Researcher: A tryptophan sits on a loop of this site, beside a helix carrying an aspartate and arginines. The target is an HxlR family transcriptional regulator from Actinomycetes, and the design is an 84-residue minibinder.

Target: MTAERRYGEACPVAHALDVIGDRWALLVVRELRLGPRRYSDLQTALPGAGPNVLTRRLRDLEAGGVLTRRTLPPPAAAQVYELTPWGADLEPVFRALARWGVGSPVPREGRLTADSVMLGLRTFFDADRVPRPWTALFEFRLDRHVFRLRVENGRLTELARGPADTPDVVVAGPQAQVQAVLDGAPPWDRVSVTGDPALLDRLLRASRPTSSGAPAPADLTPGPGGPSGT

Starting binder: MKYALLIFDSEDQVATLYAQSDDPKENKSLEIDLTKFPASIPDSKAEDLSISQVREILKKADPEIAEKYRNVRKFGNSFVLIER

Here is the predicted structure of the unmutated complex.
């Protein structure tokens, strides 16, 4: 099944909407930004999309070249969905859309996934907020979810699922507590921080939407991803 | 327990104050530009700063925090401030 063609225009924006403009389509792409996922993981992340809708969106995005299916090698042998290189090129679009969305006068409600907490750091990262170049490798453990984040010469060059090899800083704890730390109000006694805490502080300073801790409207949890770019 | 944590980043010449509350929504942070202080302060490692120097930094940065958190203890490049 091909992507729905709704506008019939040569305009590249209209064409992009023909590919990713259906309800849930771009949110399916969002859930693949940090790596492959099983259908059941996508269903858990997007419970408001019924199974028939989710299946149709996956089929249409695959036909449109945005994502692909593959079977993991044994012993897992599970079928997963994964962004193609063209699908992954939507990253600047997600950044721009999230930065615009946090300015909404309508309060944002609901939960964040662990991926969304971490993606907020990428959304609001601004190299100019820490004027000198710096390099650090972070590992974040939000309950059972593990992520690595790399800053090289003041630029965020990697955010991915999975552990870091020889991290400079490890931040571990329950997701809600780690999220509070990343939102700019760290209860350092409620999470485990191994390594130089000044490096974590530097990451937080680089990733805050505002220096006063004033988040998007109606969000009282300031910080790098707070409201976590969702 | 109510406390604040002050972390010095000597390389970036910044200190960051994190004030804790029993309600996490009321937690806050404040960046302090150390270059606005006498050169001995921004050039010092945190471990070399005295409690008196830290209190002076706090008083200039946020007098209400400095009054509220009077007990200061030092470790490494950070300080824990405790409300009395």
């Amino acid at each position: 099944m091909t992507a729905e063609r709704r506008y019939g225009e040569a305009c590249p924006v209209a064409h992009a909407l023909d590919v990713i403009g259906d309800r849930w389509a771009l949110l399916v792409v969002r859930e693949l930004r940090l790596g492959p996922r099983r259908y059941s993981d996508l269903q858990t992340a997007l419970p408001g999309a019924g199974p028939n809708v989710l299946t149709r969106r996956l089929r249409d995005l695959e036909a449109g070249g945005v994502l692909t299916r593959r079977t993991l090698p044994p012993p897992a042998a599970a079928q997963v969905y994964e962004l193609t290189p063209w699908g992954a090129d939507l990253e600047p679009v997600f950044r721009a859309l999230a930065r615009w969305g946090v300015g909404s006068p309508v309060p944002r409600e609901g939960r964040l996934t662990a991926d969304s907490v971490m993606l907020g750091l990428r959304t609001f990262f601004d190299a100019d907020r820490v004027p000198r170049p710096w390099t650090a490798l972070f590992e974040f453990r939000l309950d059972r979810h593990v992520f690595r984040l790399r800053v090289e010469n003041g630029r965020l060059t990697e955010l991915a699922r999975g552990p870091a090899d020889t991290p400079d800083v490890v931040v571990a704890g329950p997701q809600a507590q780690v999220q509070a730390v990343l939102d700019g109000a760290p209860p350092w006694d409620r999470v485990s921080v191994t390594g130089d805490p000044a490096l974590l502080d530097r990451l937080l300073r680089a990733s805050r939407p505002t220096s006063s801790g004033a988040p998007a409207p109606a969000d009282l949890t300031p910080g790098p991803g707070g409201p976590s770019g969702t | 327990m109510k406390y604040a944590l002050l972390i010095f980043d000597s390389e970036d010449q910044v200190a960051t104050l994190y004030a804790q509350s029993d309600d996490p929504k009321e937690n806050k942070s404040l960046e302090i530009d150390l270059t606005k202080f006498p050169a001995s302060i921004p050039d010092s490692k945190a471990e070399d700063l005295s409690i008196s120097q830290v209190r002076e930094i706090l008083k200039k940065a946020d007098p209400e925090i400095a009054e509220k958190y009077r007990n200061v203890r030092k470790f490494g490049n950070s300080f824990v401030l405790i409300e009395r």

How do they meet?

Modeller: All structures and changes in binding here are computed, not measured. The binder's Leu5 and Tyr18 rest against that tryptophan, Trp188. Its Thr16 and Tyr18 hydrogen-bond to the target's Asp201, while its acidic side chains pair with Arg202, Arg205 and Arg208. Throughout, residues numbered above 84 are the target's, and the rest are the binder's.

Researcher: What does S29R do in the third strand?

Modeller: Predicted affinity is higher, and this variant becomes the current lead. Ser29 hydrogen-bonds to Arg208. In a shifted pose, the longer Arg29 lies against Gly184 and forms a salt bridge with Asp201. These gains seem to outweigh having a positive charge near Arg208.

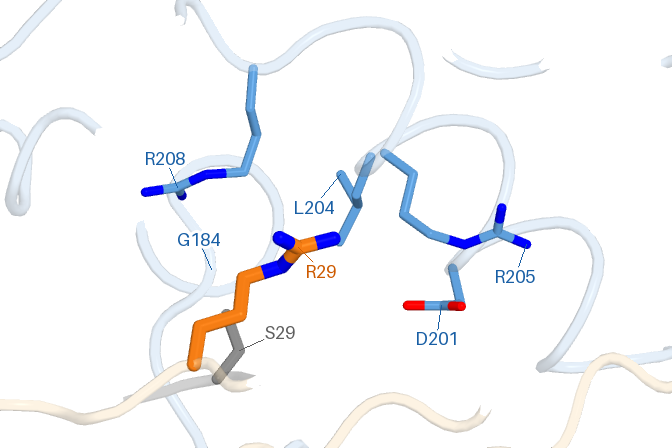
S29R near Gly184, Asp201 and Arg208, with the old side chain gray, the new one orange and target residues blue. The close-ups each come from a single predicted structure, whose polar contacts are dashed; the text counts only contacts that most of the models share.

Researcher: And D9E, in the first strand?

Modeller: It ranks far lower than the current lead. Asp9 forms salt bridges with Arg202 and Arg205, whereas the glutamate variant cannot be placed with confidence. The charge is the same, so the extra length may be what fits poorly.

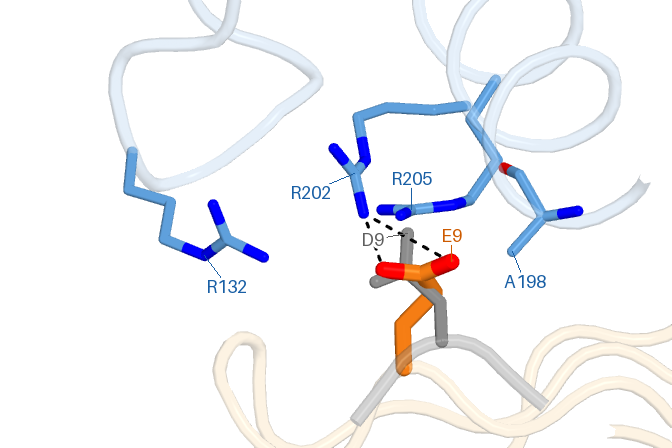
D9E beside the target's Ala198, Arg202 and Arg205.

Researcher: How does the loop mutation K25S fare?

Modeller: The ranking is about the same, so Lys25 stays. Neither lysine nor serine keeps a steady hold on the target. Elsewhere, Asp12 loses a salt bridge to Arg202 at no evident cost.

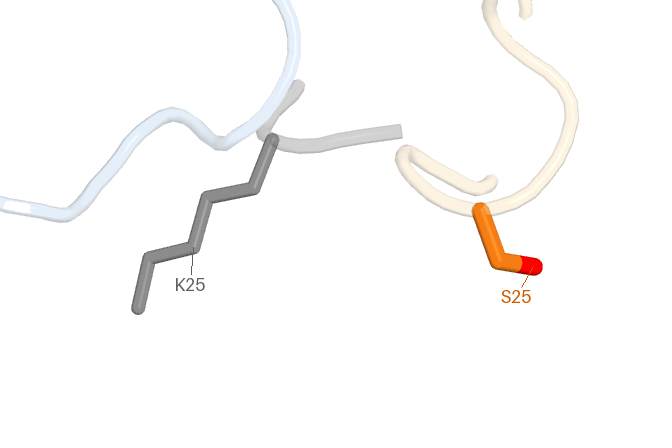
K25S, with the old binder laid onto the new pose and no target residue close enough to draw.

Researcher: What about D12F, in the loop after the first strand?

Modeller: That ranks higher and joins S29R in the current lead. Asp12 pairs with Arg202 and Arg205; with Phe12, the binder shifts and the ring nestles against Val130, Arg132, Trp134 and Arg202. Covering this patch, where arginine stems can also offer nonpolar surface, is probably worth more than those salt bridges.

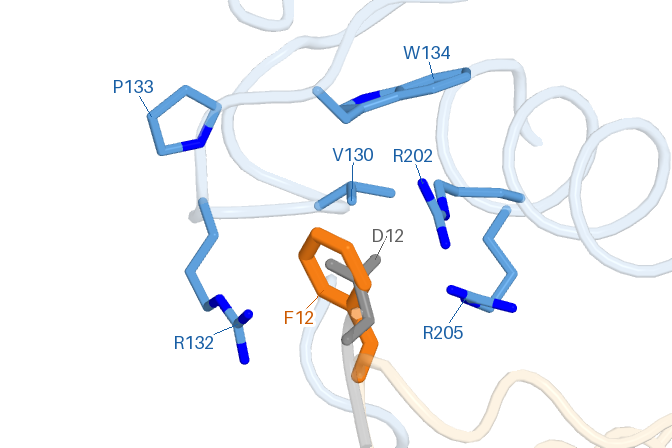
D12F among the target's Val130, Arg132, Trp134 and Arg202.

Researcher: What happens with P24W, also in a loop?

Modeller: Predicted affinity is essentially unchanged, and the mutation is not kept. Pro24 only grazes Pro215, and tryptophan finds no lasting partner. As the pose moves, Ile7 meets Asp201 and Tyr18 meets Leu204, but Asp9 nears the like-charged Asp201 and Arg29 loses its salt bridge. These changes may cancel.

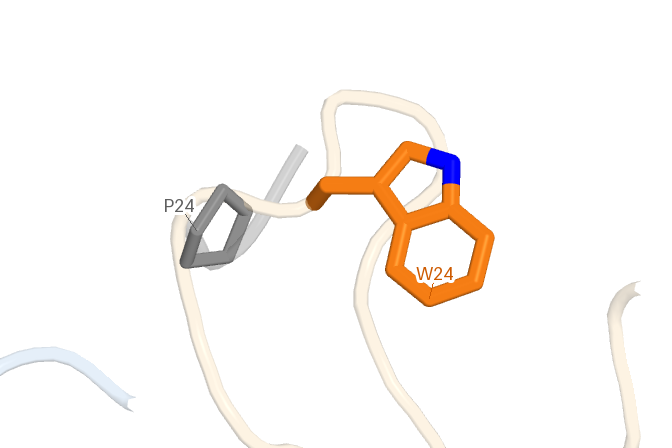
P24W, with the old binder overlaid on the new pose and no target residue within drawing range.

Researcher: Where does L30F, in the third strand, rank?

Modeller: Lower than the current lead. Neither side chain touches the target consistently. The binder repositions, with Tyr3 losing its hydrogen bond and packing with Asp189, Tyr18 reaching Leu204, and Arg29 pressing against the like-charged Arg205. The cost may be indirect, with no single change clearly responsible.

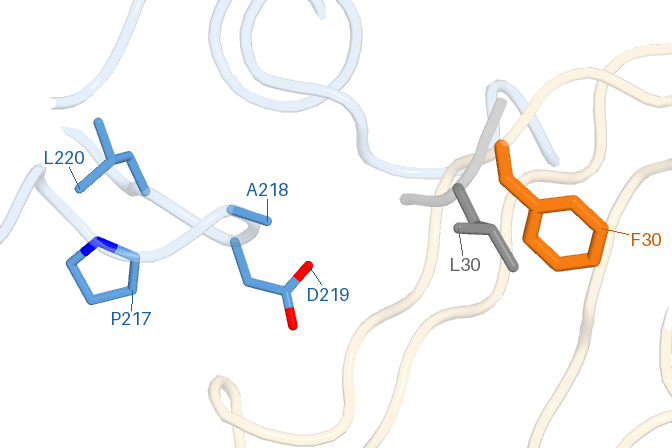
L30F with the target's Pro217, Ala218, Asp219 and Leu220.

Researcher: Back in the first strand, what does D9T give?

Modeller: A far lower predicted affinity. Asp9 sits against Ala198 and Arg205 and pairs with Arg202 and Arg205, while the threonine variant has no reliable pose. A neutral, branched side chain presumably cannot replace that charge pairing.

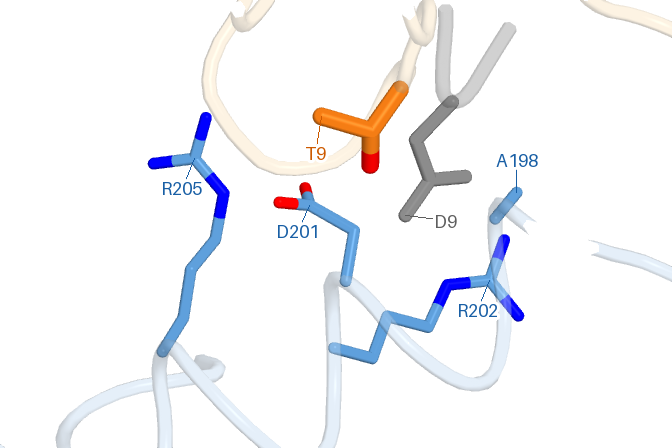
D9T near the target's Ala198, Asp201, Arg202 and Arg205.

Researcher: How does the trial of L30R turn out?

Modeller: It ranks lower, so Leu30 remains. The pose shifts, but arginine, like leucine, makes no steady target contact. The contacts do not explain this result.

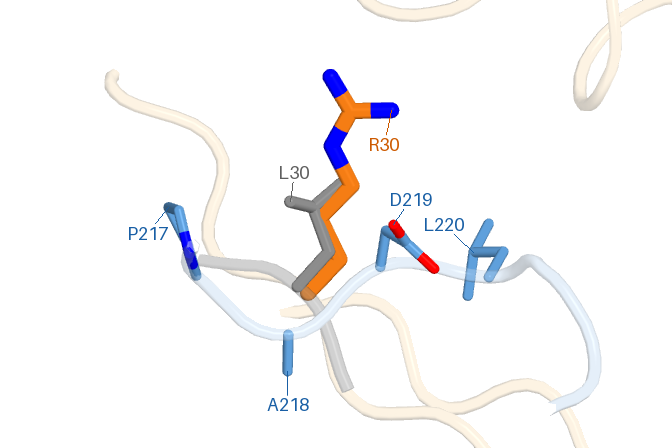
L30R with the target stretch from Pro217 to Leu220.

Researcher: And E11I, in the loop next to Phe12?

Modeller: Predicted affinity is much lower. Glu11 makes a backbone hydrogen bond to Arg132 and a salt bridge to Arg202, and the variant's placement is uncertain. Isoleucine removes the charge, and its branching might also disturb the loop's shape.

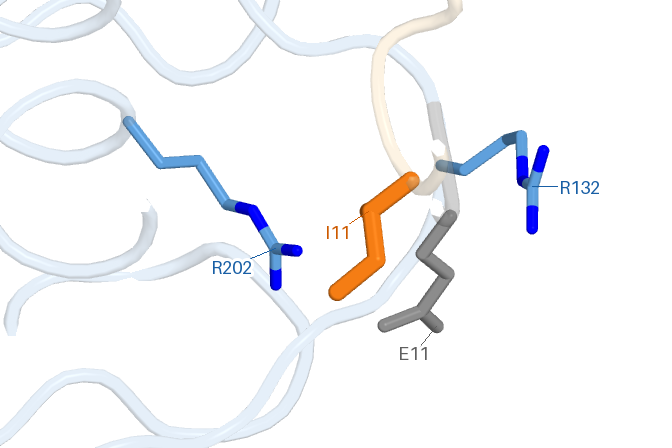
E11I laid onto the earlier design's pose, beside the target's Arg132 and Arg202.

Researcher: What comes of Y18W, in the second strand?

Modeller: The variant ranks lower. Tyr18 lies against Ala185, Pro186 and Asp201, hydrogen-bonding to the last. Tryptophan keeps a hydrogen bond there but packs against Gly184, Trp188, Asp201 and Leu204, and Tyr3 parts from Asp189 as the binder moves. The larger ring may seat the binder less well.

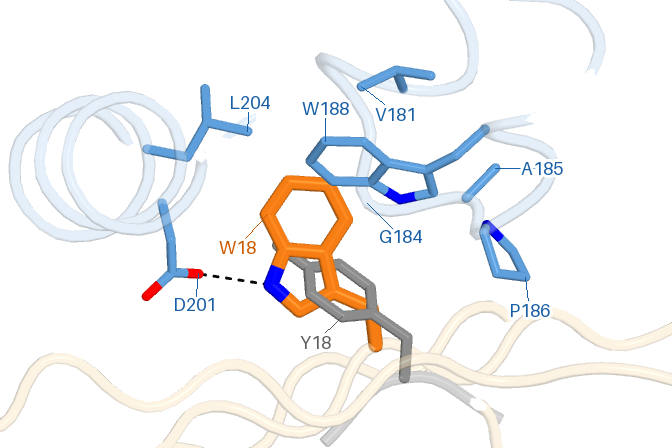
Y18W amid the target's Gly184, Pro186, Trp188, Asp201 and Leu204.

Researcher: How does D9W compare with the current lead?

Modeller: It ranks far lower. No trustworthy pose emerges to show what replaces the salt bridges to Arg202 and Arg205. Taken with glutamate and threonine, this suggests that the position needs both a negative charge and a short reach.

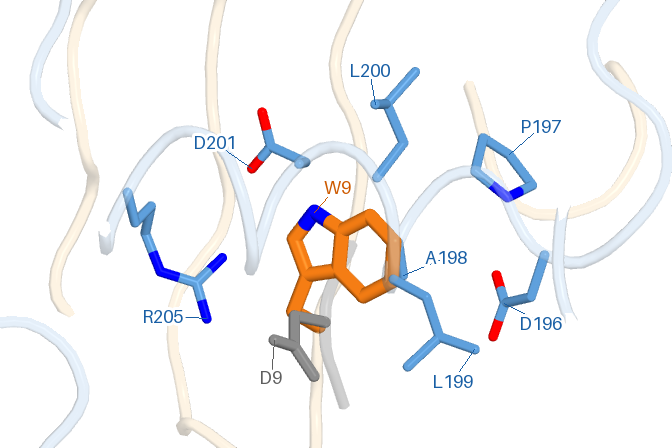
D9W laid onto the earlier design's pose, near the target's Ala198, Asp201 and Arg205.

Researcher: What about F75S, in the fourth strand?

Modeller: Predicted affinity holds about level, and Phe75 is retained. Its ring touches Trp188, a contact serine gives up. In the altered pose, Tyr3 leaves Asp189, Glu31 stops packing against Arg205, Tyr18 gains Leu204 and Arg29 approaches Arg205. The ring's contact therefore looks dispensable.

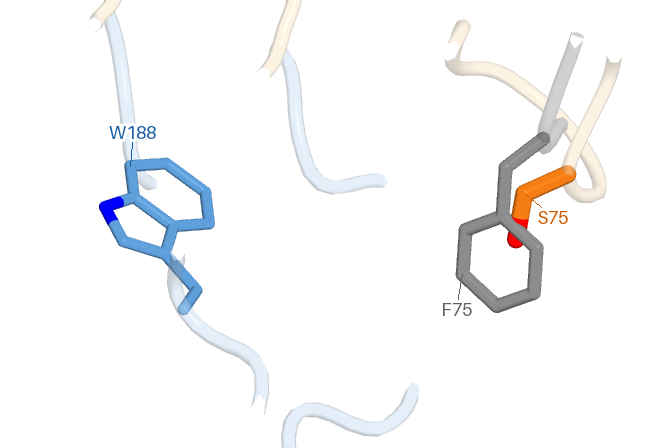
F75S beside the target's Trp188.

Researcher: What is the effect of the loop mutation E11W?

Modeller: Predicted affinity is far lower. Glu11 links the loop to Arg132 and Arg202, but with tryptophan the binder has no dependable placement. As with isoleucine, losing the acid that pairs with Arg202 is a plausible cause.

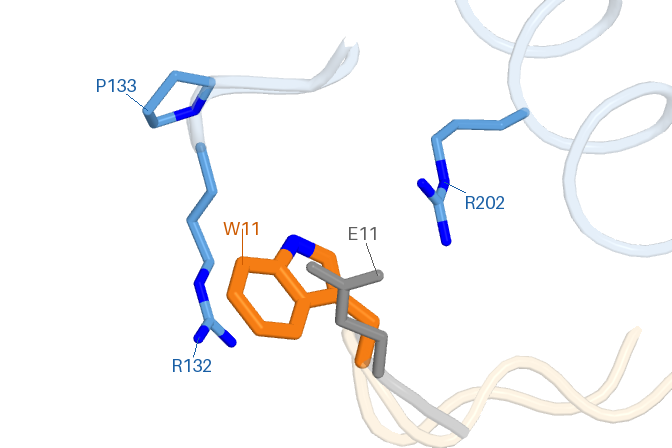
E11W near the target's Arg132, Pro133 and Arg202.

Researcher: And F79Q, in the fifth strand?

Modeller: It ranks higher and is carried into the current lead. Phe79 has no stable contact with the target, whereas Gln79, after a shift in pose, rests against Trp188 and Pro197. A slimmer, more flexible side chain may fit this surface more easily.

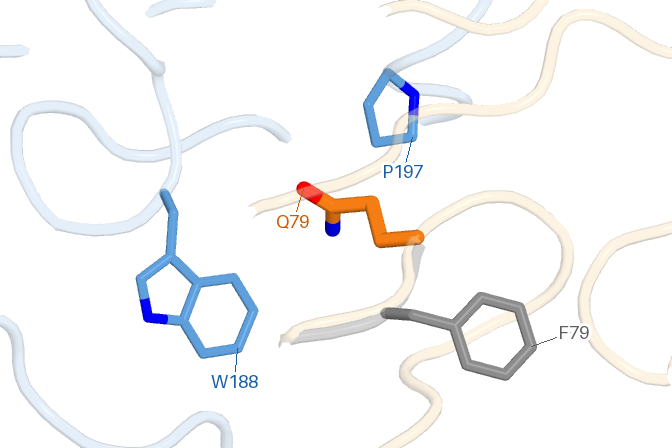
F79Q, with the old binder laid onto the new pose, beside the target's Trp188 and Pro197.

Researcher: What does T16A do in the second strand?

Modeller: It ranks much lower. Thr16 both touches Asp201 and hydrogen-bonds to it, and the alanine variant's pose is unresolved. Alanine lacks the hydroxyl and some of the bulk, and either loss could matter.

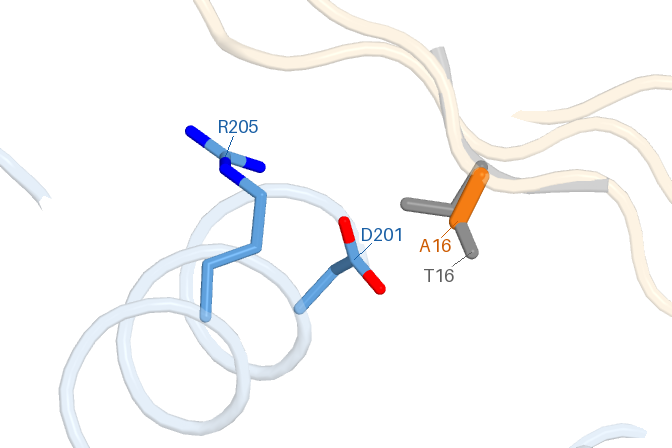
T16A laid onto the earlier design's pose, near the target's Asp201 and Arg205.

Researcher: Which design is best overall?

Modeller: The one combining S29R, D12F and F79Q. It ranks far higher than the start, and its interface is predicted with confidence.

Final binder: MKYALLIFDSEFQVATLYAQSDDPKENKRLEIDLTKFPASIPDSKAEDLSISQVREILKKADPEIAEKYRNVRKFGNSQVLIER

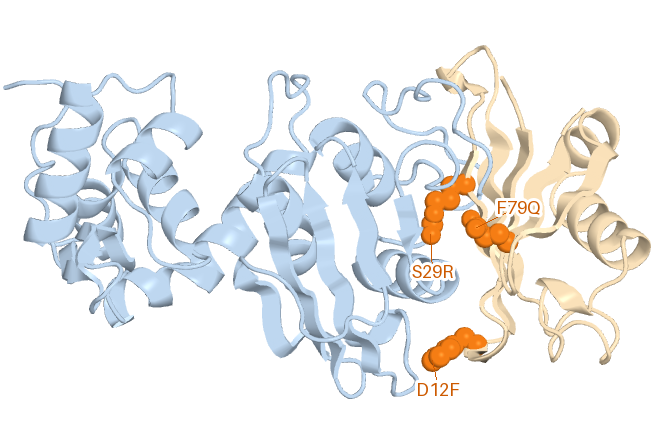
The whole final complex, with the target pale blue, the binder pale orange and side chains that differ from the start as orange spheres.

Researcher: What does this target want from a binder?

Modeller: The predictions favor matching the charged face of the target's helix. That means a short acid, Asp9, for Arg202 and Arg205, and Glu11 for Arg202, with a backbone link to Arg132. Around Asp201, they favor hydrogen bonds from Thr16 and Tyr18 and the long, positive Arg29.

They also favor the aromatic Phe12 on the patch around Val130 and Trp134, and glutamine over phenylalanine at position 79, against Trp188 and Pro197. Tyr3, Leu5, Phe75 and Leu81 also meet Trp188, though Phe75 appears optional and the others are untested.

The changes at positions 24 and 25 make little difference. At position 30, leucine, which touches Ser212 in the final design, ranks above phenylalanine or arginine. The predictions argue against enlarging Tyr18 to tryptophan, and most strongly against lengthening or neutralizing Asp9, making Glu11 hydrophobic, or trimming Thr16 to alanine.